Designing a nanobody against the ribosomal silencing factor RsfS

The binder covers a patch of RsfS, a ribosomal silencing factor from Actinomycetota, made up of several strands and the helices and loops beside them. Aromatic and aliphatic side chains share this surface with charged ones. All structures and binding effects described here come from calculation, and none has been measured.

Target sequence: MTSRASLDNLPQLLLAAAQGAADLQATDLLALDVGDVLGITDWFLVASSSNTRQVRRVAEEVEVAVKGAGGDGPLRIEGMEDARWILLDFGMFVVHIFHDETRSFYDIERLWSDVPKISFDADGNPIS

Starting nanobody: EVQLVESGGGLVQAGGSLRLSCVASGINISFNAMAWYRQPPGNERDWVATIFGRFTEYADSVKGRFTVSRDNAKNTLYLQMNSLEPEDTATYYCWDLPNRIWGQGTLVTVSS

Predicted starting complex, target first:
Amino acid sequence: MTSRASLDNLPQLLLAAAQGAADLQATDLLALDVGDVLGITDWFLVASSSNTRQVRRVAEEVEVAVKGAGGDGPLRIEGMEDARWILLDFGMFVVHIFHDETRSFYDIERLWSDVPKISFDADGNPIS
Amino acid sequence: EVQLVESGGGLVQAGGSLRLSCVASGINISFNAMAWYRQPPGNERDWVATIFGRFTEYADSVKGRFTVSRDNAKNTLYLQMNSLEPEDTATYYCWDLPNRIWGQGTLVTVSS
Repeated sequence: MTSRASLDNLPQLLLAAAQGAADLQATDLLALDVGDVLGITDWFLVASSSNTRQVRRVAEEVEVAVKGAGGDGPLRIEGMEDARWILLDFGMFVVHIFHDETRSFYDIERLWSDVPKISFDADGNPIS
Repeated sequence: EVQLVESGGGLVQAGGSLRLSCVASGINISFNAMAWYRQPPGNERDWVATIFGRFTEYADSVKGRFTVSRDNAKNTLYLQMNSLEPEDTATYYCWDLPNRIWGQGTLVTVSS
């Protein structure tokens, strides 16, 4: 899967999640095409916020946005109590919401440098 | 409930090998960054290795000797430790980064 064709392949529900995150001022939104690597999910959507309260609020808004777009709630949620890294497993895609410090520590862009990526602007729209 | 259970530790001669396992329940380790840490006697916990997707990273002190891997079907994280040295003696812990949860640890003792 290449990023040249990736905009047509982004799930509608993932786009709703990205919009929900952007509406709450999440930053560094990034979709990673992980399907060839993982096989059991197709995409990671990654977002960041500057404090744990906001990380938690972004996660809640992502849930609302996915439901509003006709999706089911996540199969599993991890990390909500600490809110430095929250994972929302929607099956076909997984949403990762990081506190900025945690995002920087793991250097997510470097760790996933070999998979196709789609960035988003501040309004939550994908950038080709 | 998230649980991590380490096993595979023991006594081994310098130059030997061990494989540690960490069985996870309540999470899917294939979606997470997972890590191994170790705590030498009387010291703080030190990072050893991280795996996230197909990417791995290692502390300089173990690079080339240790390999982190996972078996997603068994929801199990592994640490293959080769060319063990006495300074590798420690309790080894696996760590689930999103939930920030430790296992109970497994003791590795490397005799000279």

Residues are numbered sequentially along each chain, without an antibody numbering scheme. Every mutation is in the nanobody, whose binding loops are CDR1, CDR2 and CDR3. Each design is compared with the parent sequence, meaning the best one so far.

Design 1. Problem: What does Arg54→Val, in CDR2, do to binding? Solution: It comes out behind in the prediction. Arg54 rests against Val37 on a target helix, whereas the valine variant has no reliable binding pose. Valine might seem a natural partner for another valine, but it may lack the reach or the charge that arginine supplies.

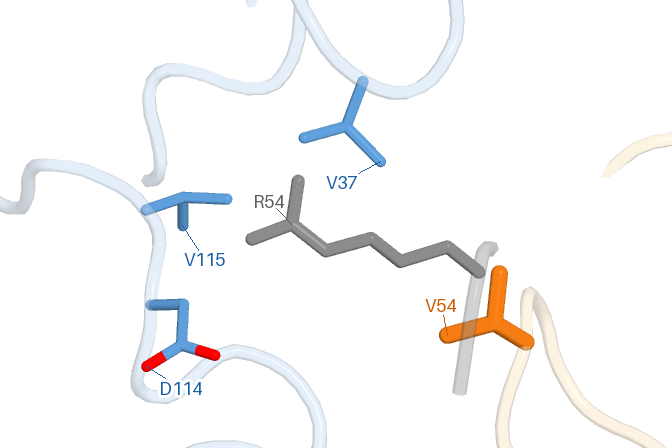
Arg54→Val beside target Val37, Asp114 and Val115, with the old side chain in gray, the new one in orange and target residues in blue. These views use one predicted model apiece and draw its polar contacts as dashes; the discussion ignores those that don't recur across predictions.

Design 2. Problem: How does Phe31→Leu, in CDR1, fare? Solution: The calculation disfavors it. Phe31 lies against the target's Ile40, Thr41, Asp89 and Val94, where a loop meets the strands. With leucine, the nanobody cannot be placed with confidence. Both side chains are hydrophobic, so the broad, flat ring is probably what the site misses.

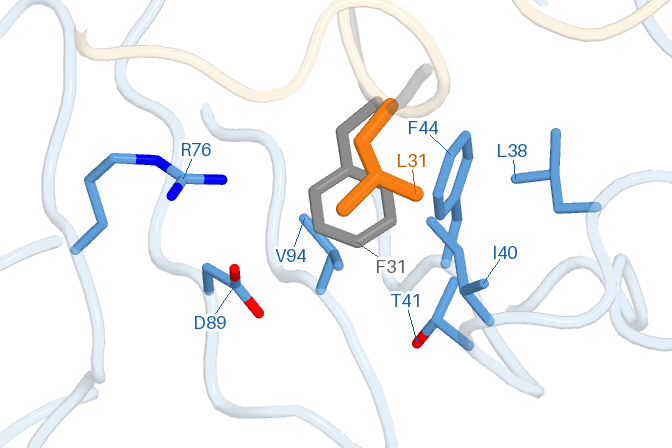
Phe31→Leu, laid onto the parent's pose, near target Ile40, Thr41, Asp89 and Val94.

Design 3. Problem: What follows from Ile27→Lys/Arg54→Phe, in CDR1 and CDR2? Solution: The pair is predicted to impair binding. In the parent sequence, Ile27 contacts target Glu78 and Arg54 contacts target Val37; the variant's pose is uncertain. One site gains a charge as the other loses one, and this design alone cannot separate their effects.

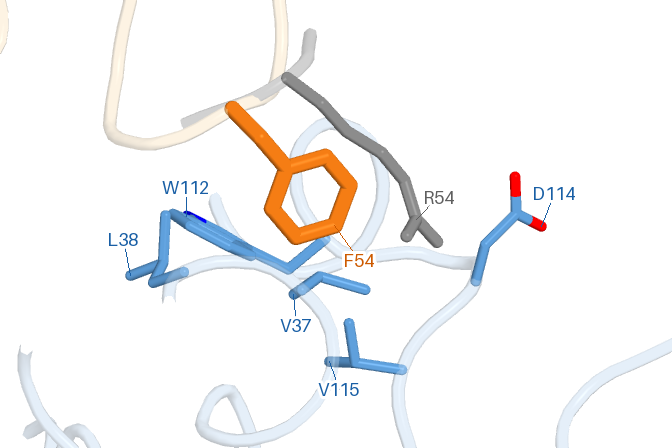
Arg54→Phe near target Val37, Leu38, Trp112 and Asp114.

Design 4. Problem: Where does Leu97→Trp, in CDR3, leave the nanobody? Solution: It comes out about level in the prediction, and leucine stays. Tryptophan keeps leucine's contacts with target Trp85 and Tyr106, reaches Phe105 and adds a hydrogen bond to Tyr106. There is evidently room for a large ring, but extra contacts need not bring a predicted gain.

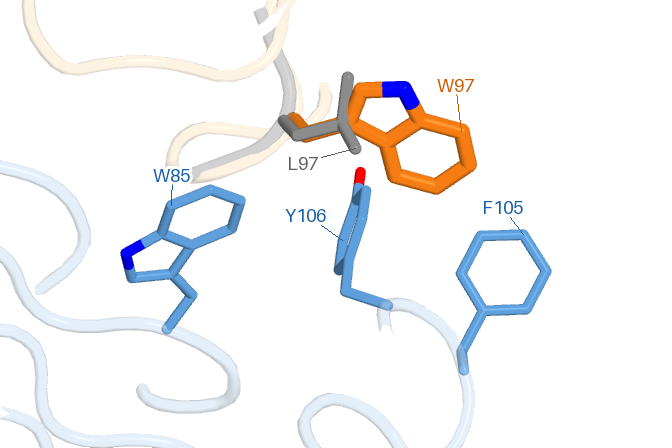
Leu97→Trp among target Trp85, Phe105 and Tyr106.

Design 5. Problem: What is the effect of Phe52→Arg, in CDR2? Solution: It is disfavored by the calculation. Phe52 sits in a hydrophobic cluster formed by the target's Phe44, Trp85, Leu111 and Trp112, and no dependable pose emerges with arginine. Burying a charge among these side chains would mean stripping away its water with little in return.

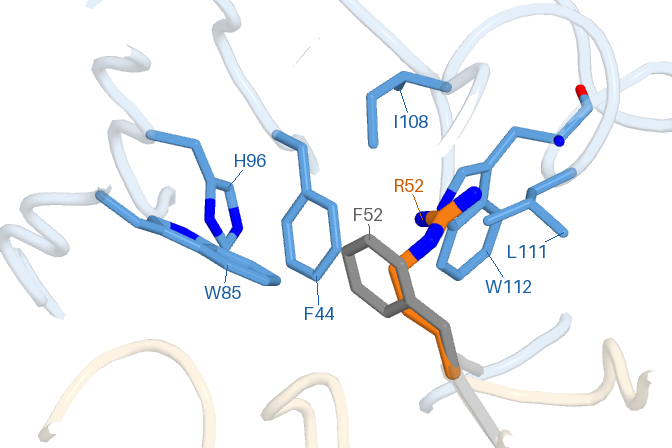
Phe52→Arg, laid onto the parent's pose, near target Phe44, Trp85, Leu111 and Trp112.

Design 6. Problem: How does Arg54→Met compare with the parent sequence? Solution: The prediction puts it behind. Arginine's contact with target Val37 gives way to an uncertain pose. Methionine is long and flexible, so length alone seems insufficient. Every replacement so far removes the positive charge, which may matter, although the contact with Val37 does not explain why.

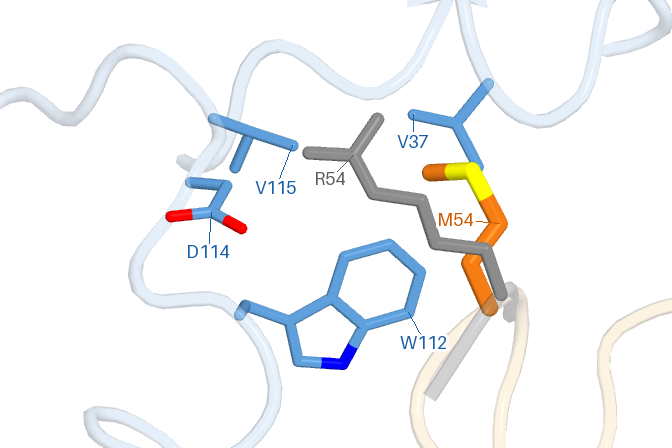
Arg54→Met, laid onto the parent's pose, near target Val37, Trp112 and Asp114.

Design 7. Problem: What happens with Phe52→His? Solution: Binding is predicted to suffer. Histidine keeps a ring where phenylalanine meets target Phe44, Trp85, Leu111 and Trp112, yet the complex is not modelled confidently. This ring is smaller and more polar. Taken with the arginine result, that suggests the cluster needs a large nonpolar partner.

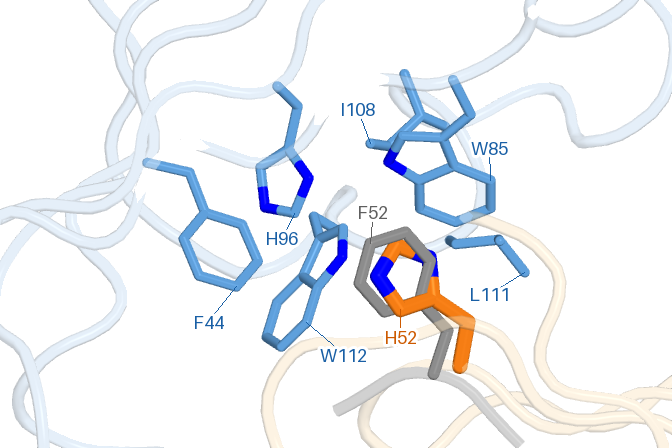
Phe52→His near target Phe44, Trp85, Leu111 and Trp112.

Design 8. Problem: What does Asn28→Gly, in CDR1, bring? Solution: It comes out behind in the prediction. Asn28 only grazes the target's Ile40, Arg76 and Glu78, yet the glycine variant lacks a trustworthy pose. Such light contacts do not account for the result; glycine may instead make the loop too flexible.

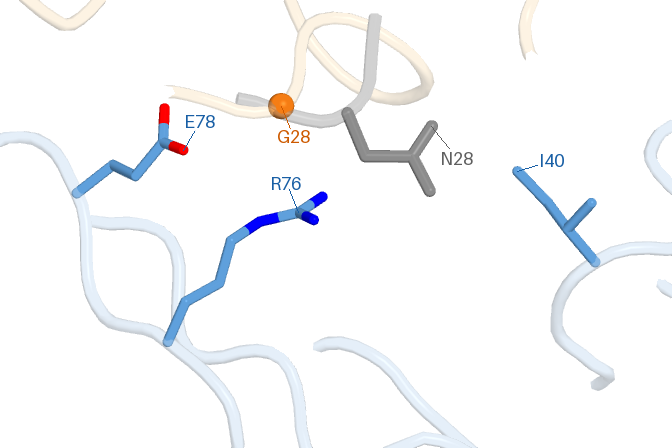
Asn28→Gly beside target Ile40, Arg76 and Glu78.

Design 9. Problem: How does Ile27→Lys fare by itself? Solution: The calculation disfavors it. Ile27 leans on target Glu78, so lysine might be expected to form a salt bridge, but no convincing pose is found. Repulsion from nearby target Arg76 or a change in loop shape could be responsible. This mutation could have been enough to set back design 3.

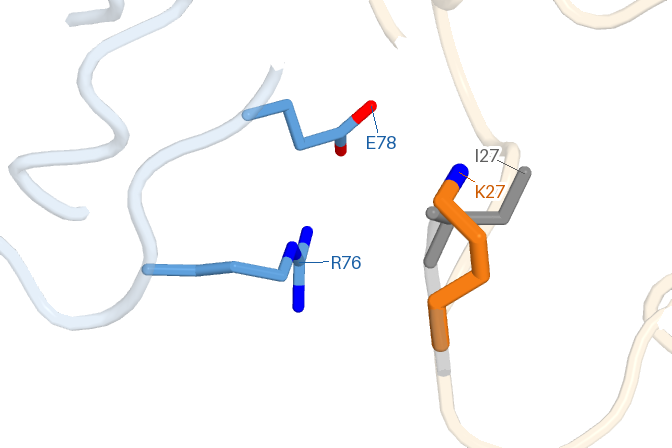
Ile27→Lys, laid onto the parent's pose, near target Arg76 and Glu78.

Design 10. Problem: What comes of Pro98→Leu, in CDR3? Solution: It is predicted to improve binding greatly and joins the parent sequence. Proline contacts target Trp85, while leucine spreads across Glu78, Trp85 and Leu87, probably covering the strands more fully. The interface also shifts. Binder Phe31 gains a backbone hydrogen bond to target His96, and binder Asn32 settles against Trp85 as Leu97 leaves it. Hydrogen bonds from binder Asn32 to target Glu78 and from binder Asn99 to the target's Gly79 backbone are lost, apparently an affordable price.

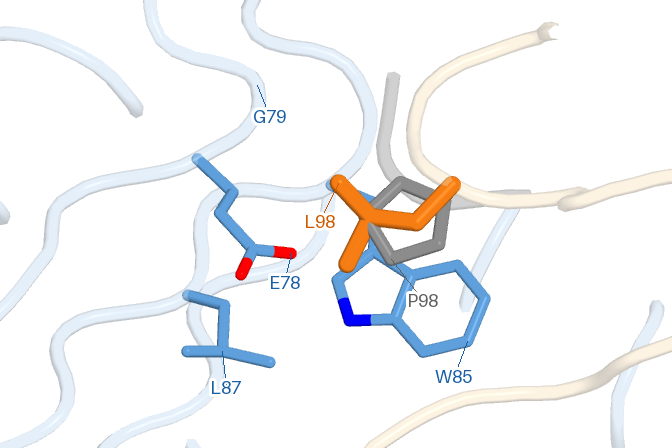
Pro98→Leu beside target Glu78, Gly79, Trp85 and Leu87.

Design 11. Problem: What does Phe31→Arg do in this background? Solution: It falls far behind in the prediction. Phe31 now contacts target Ile40, Thr41, Phe44, Asp89 and Val94, with its backbone bonded to His96. Arginine leaves the pose in doubt. Although Asp89 offers an opposite charge, the largely nonpolar site appears to prefer an uncharged ring.

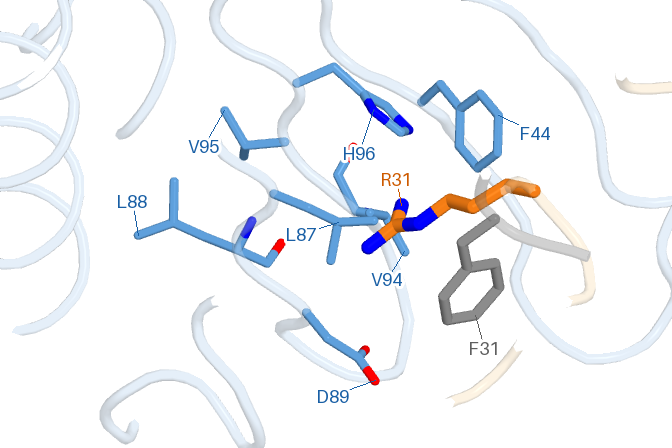
Phe31→Arg, laid onto the parent's pose, near target Phe44, Asp89, Val94 and His96.

Design 12. Problem: How does the nanobody respond to Leu97→Asp? Solution: The mutation is favored by the calculation and is carried forward. Leucine rests on target Tyr106; aspartate hydrogen-bonds to it and engages target Arg84 through a salt bridge and a backbone hydrogen bond. Since tryptophan also bonded to Tyr106 without a gain, the pairing with Arg84 may be the useful difference. Elsewhere, binder Ala33 and Phe52 meet Tyr106, and binder Phe31 reaches target Leu87 while losing Asp89 and His96.

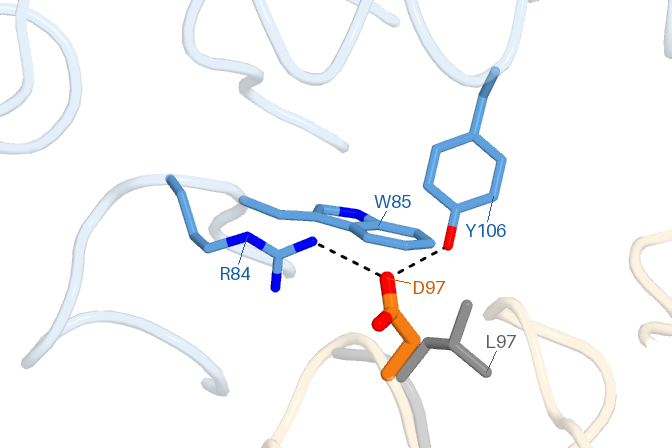
Leu97→Asp beside target Arg84, Trp85 and Tyr106.

Design 13. Problem: What is the outcome of Gly53→Asp/Leu98→Tyr, in CDR2 and CDR3? Solution: Together they are predicted to impair binding severely. In the parent sequence, Gly53 just brushes target Trp112, and Leu98 fits against target Glu78, Trp85 and Leu87. The variant cannot be positioned reliably. Aspartate may strain the loop or tyrosine may crowd the strands, but neither is tested alone.

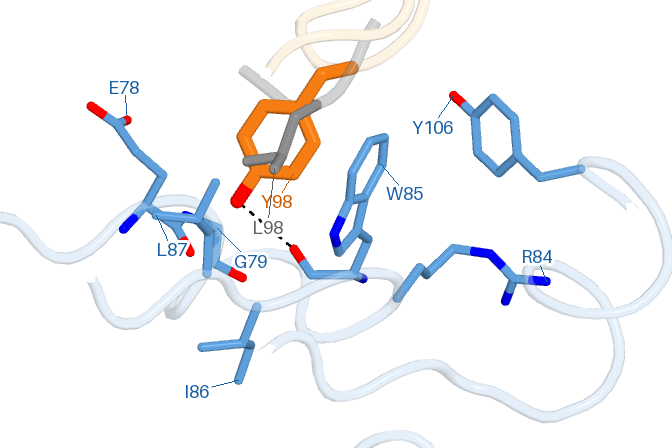
Leu98→Tyr near target Glu78, Arg84, Trp85 and Leu87.

Design 14. Problem: What does Asn32→Arg, in CDR1, change? Solution: It comes out ahead in the prediction and enters the parent sequence. Arginine keeps asparagine's contact with target Trp85 and adds a salt bridge to Glu78. A long side chain with a charged tip seems well suited to an aromatic ring beside an acid. Meanwhile, binder Phe52 trades target Tyr106 for Phe44, and binder Ile27 and Phe31 ease away from target Glu78 and Leu87, respectively.

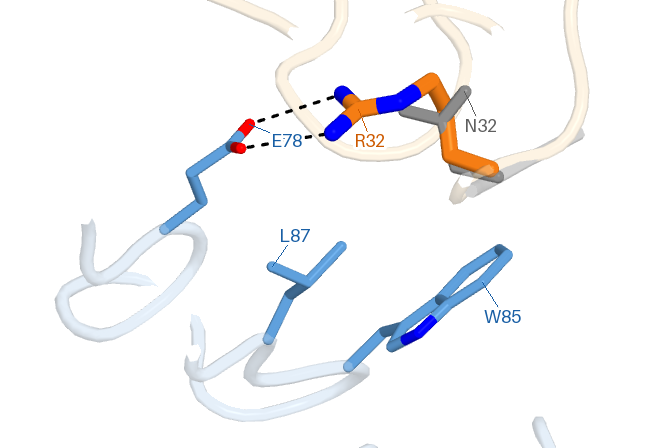
Asn32→Arg beside target Glu78, Trp85 and Leu87.

Design 15. Problem: How does Gly26→Met/Asn28→Ile, both in CDR1, fare? Solution: The calculation favors the pair, and both mutations are kept. Glycine's backbone hydrogen bond to target Arg76 disappears, and methionine only skims that residue. Position 28 moves from a faint contact with target Ile40 to packing against Arg76. Isoleucine may suit the nonpolar stretch of the arginine side chain, though neither mutation can be credited separately.

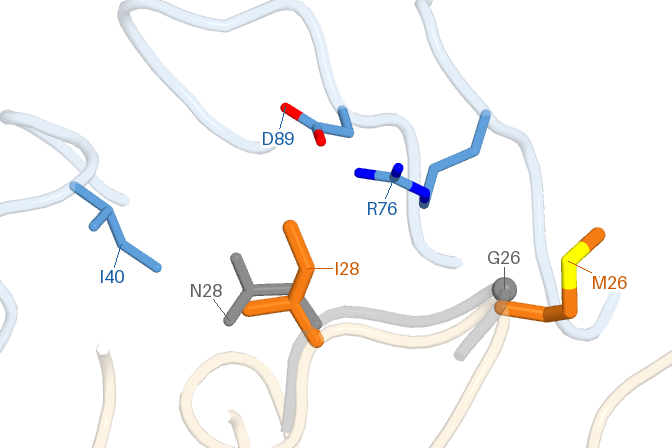
Gly26→Met/Asn28→Ile near target Ile40, Arg76 and Asp89.

Design 16. Problem: What results from Phe31→Tyr? Solution: Predicted binding is essentially unchanged, so phenylalanine remains. Tyrosine preserves the contacts with target Leu38, Ile40, Thr41, Phe44 and Val94 and adds Leu87. Set beside the leucine and arginine results, this suggests that the aromatic ring is what counts, with the hydroxyl merely tolerated.

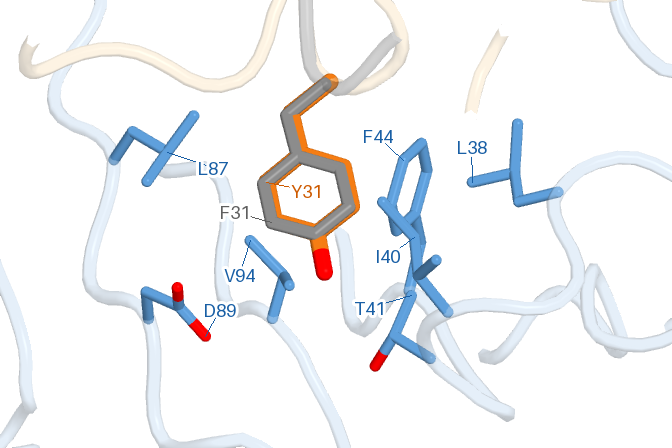
Phe31→Tyr among target Leu38, Ile40, Thr41, Phe44, Leu87 and Val94.

Design 17. Problem: What is the effect of Ile27→Val? Solution: The calculation finds little difference, and isoleucine is retained. Either side chain makes only glancing contact with target Glu78. Unlike the earlier lysine, valine preserves a branched, nonpolar character, and losing one carbon at the edge of the interface seems to cost little.

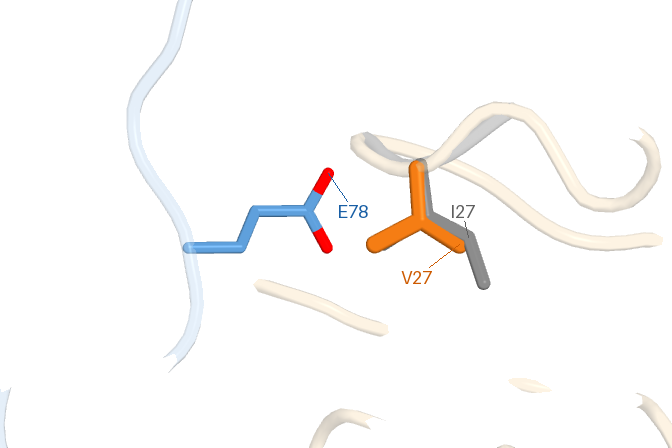
Ile27→Val beside target Glu78.

Design 18. Problem: What follows from Ser30→Gly/Arg32→Asn, both in CDR1? Solution: The pair comes out far behind in the prediction. Position 30 lightly touches target Leu38, Ile40 and Phe44 either way. Asn32, however, loses the salt bridge to target Glu78 and only grazes Trp85 and Leu87. Binder Ile28 and Phe52 also lose target Arg76 and Phe44, respectively, and new contacts, including a backbone hydrogen bond from binder Ile27 to Arg76, do not compensate. Design 14 points to the loss of arginine as a likely cause, but glycine may contribute.

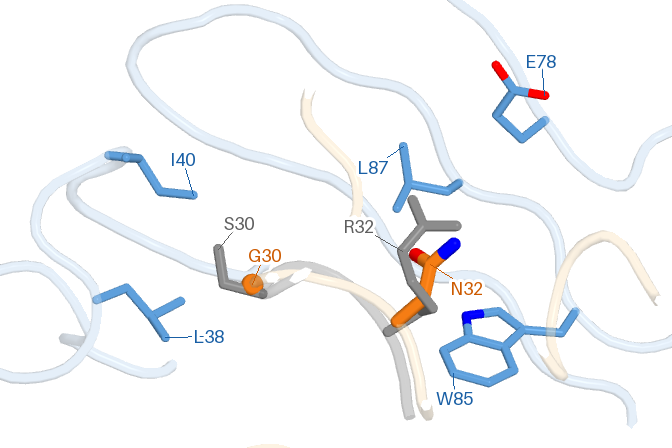
Ser30→Gly/Arg32→Asn near target Leu38, Ile40, Glu78, Trp85 and Leu87.

The best sequence overall is design 15, which carries Gly26→Met/Asn28→Ile/Asn32→Arg/Leu97→Asp/Pro98→Leu. It comes out far ahead of the starting nanobody in the prediction, and its interface is modelled with confidence.

Final nanobody: EVQLVESGGGLVQAGGSLRLSCVASMIIISFRAMAWYRQPPGNERDWVATIFGRFTEYADSVKGRFTVSRDNAKNTLYLQMNSLEPEDTATYYCWDDLNRIWGQGTLVTVSS

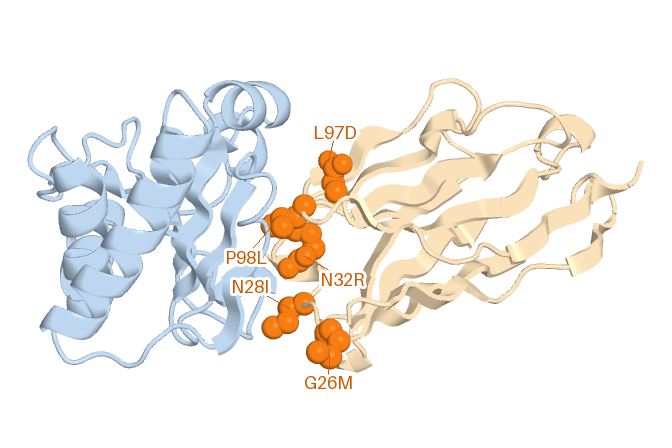
The whole final complex, with the target in pale blue, the binder in pale orange and side chains that differ from the start as orange spheres.

On this target, the predictions favor a hydrophobic center with well-placed charges around it. Binder position 31 needs an aromatic ring, phenylalanine or tyrosine, against target Leu38, Ile40, Thr41, Phe44 and Val94. Position 52 does best with phenylalanine against target Phe44, Trp85, Leu111 and Trp112. Leucine at position 98, covering target Glu78, Trp85 and Leu87, gives the largest predicted gain.

Around that center, the calculation favors arginine at binder position 32, pairing with target Glu78, and keeping arginine at 54, beside target Val37. Aspartate is preferred at 97; in the final model it keeps its hydrogen bond to target Tyr106, though not the salt bridge to Arg84. Met26 and Ile28 are favored as a pair near target Arg76. Binder Asn99 and Arg100 bond to target Glu78 and Asp82, respectively, but their importance is untested.

The predictions advise against arginine at binder positions 31 and 52, leucine at 31, histidine at 52, lysine at 27, glycine at 28 and nonpolar replacements at 54. They also disfavor the combinations Gly53→Asp/Leu98→Tyr and Ser30→Gly/Arg32→Asn. A charge appears useful where it can reach a partner at the rim while leaving the aromatic packing intact.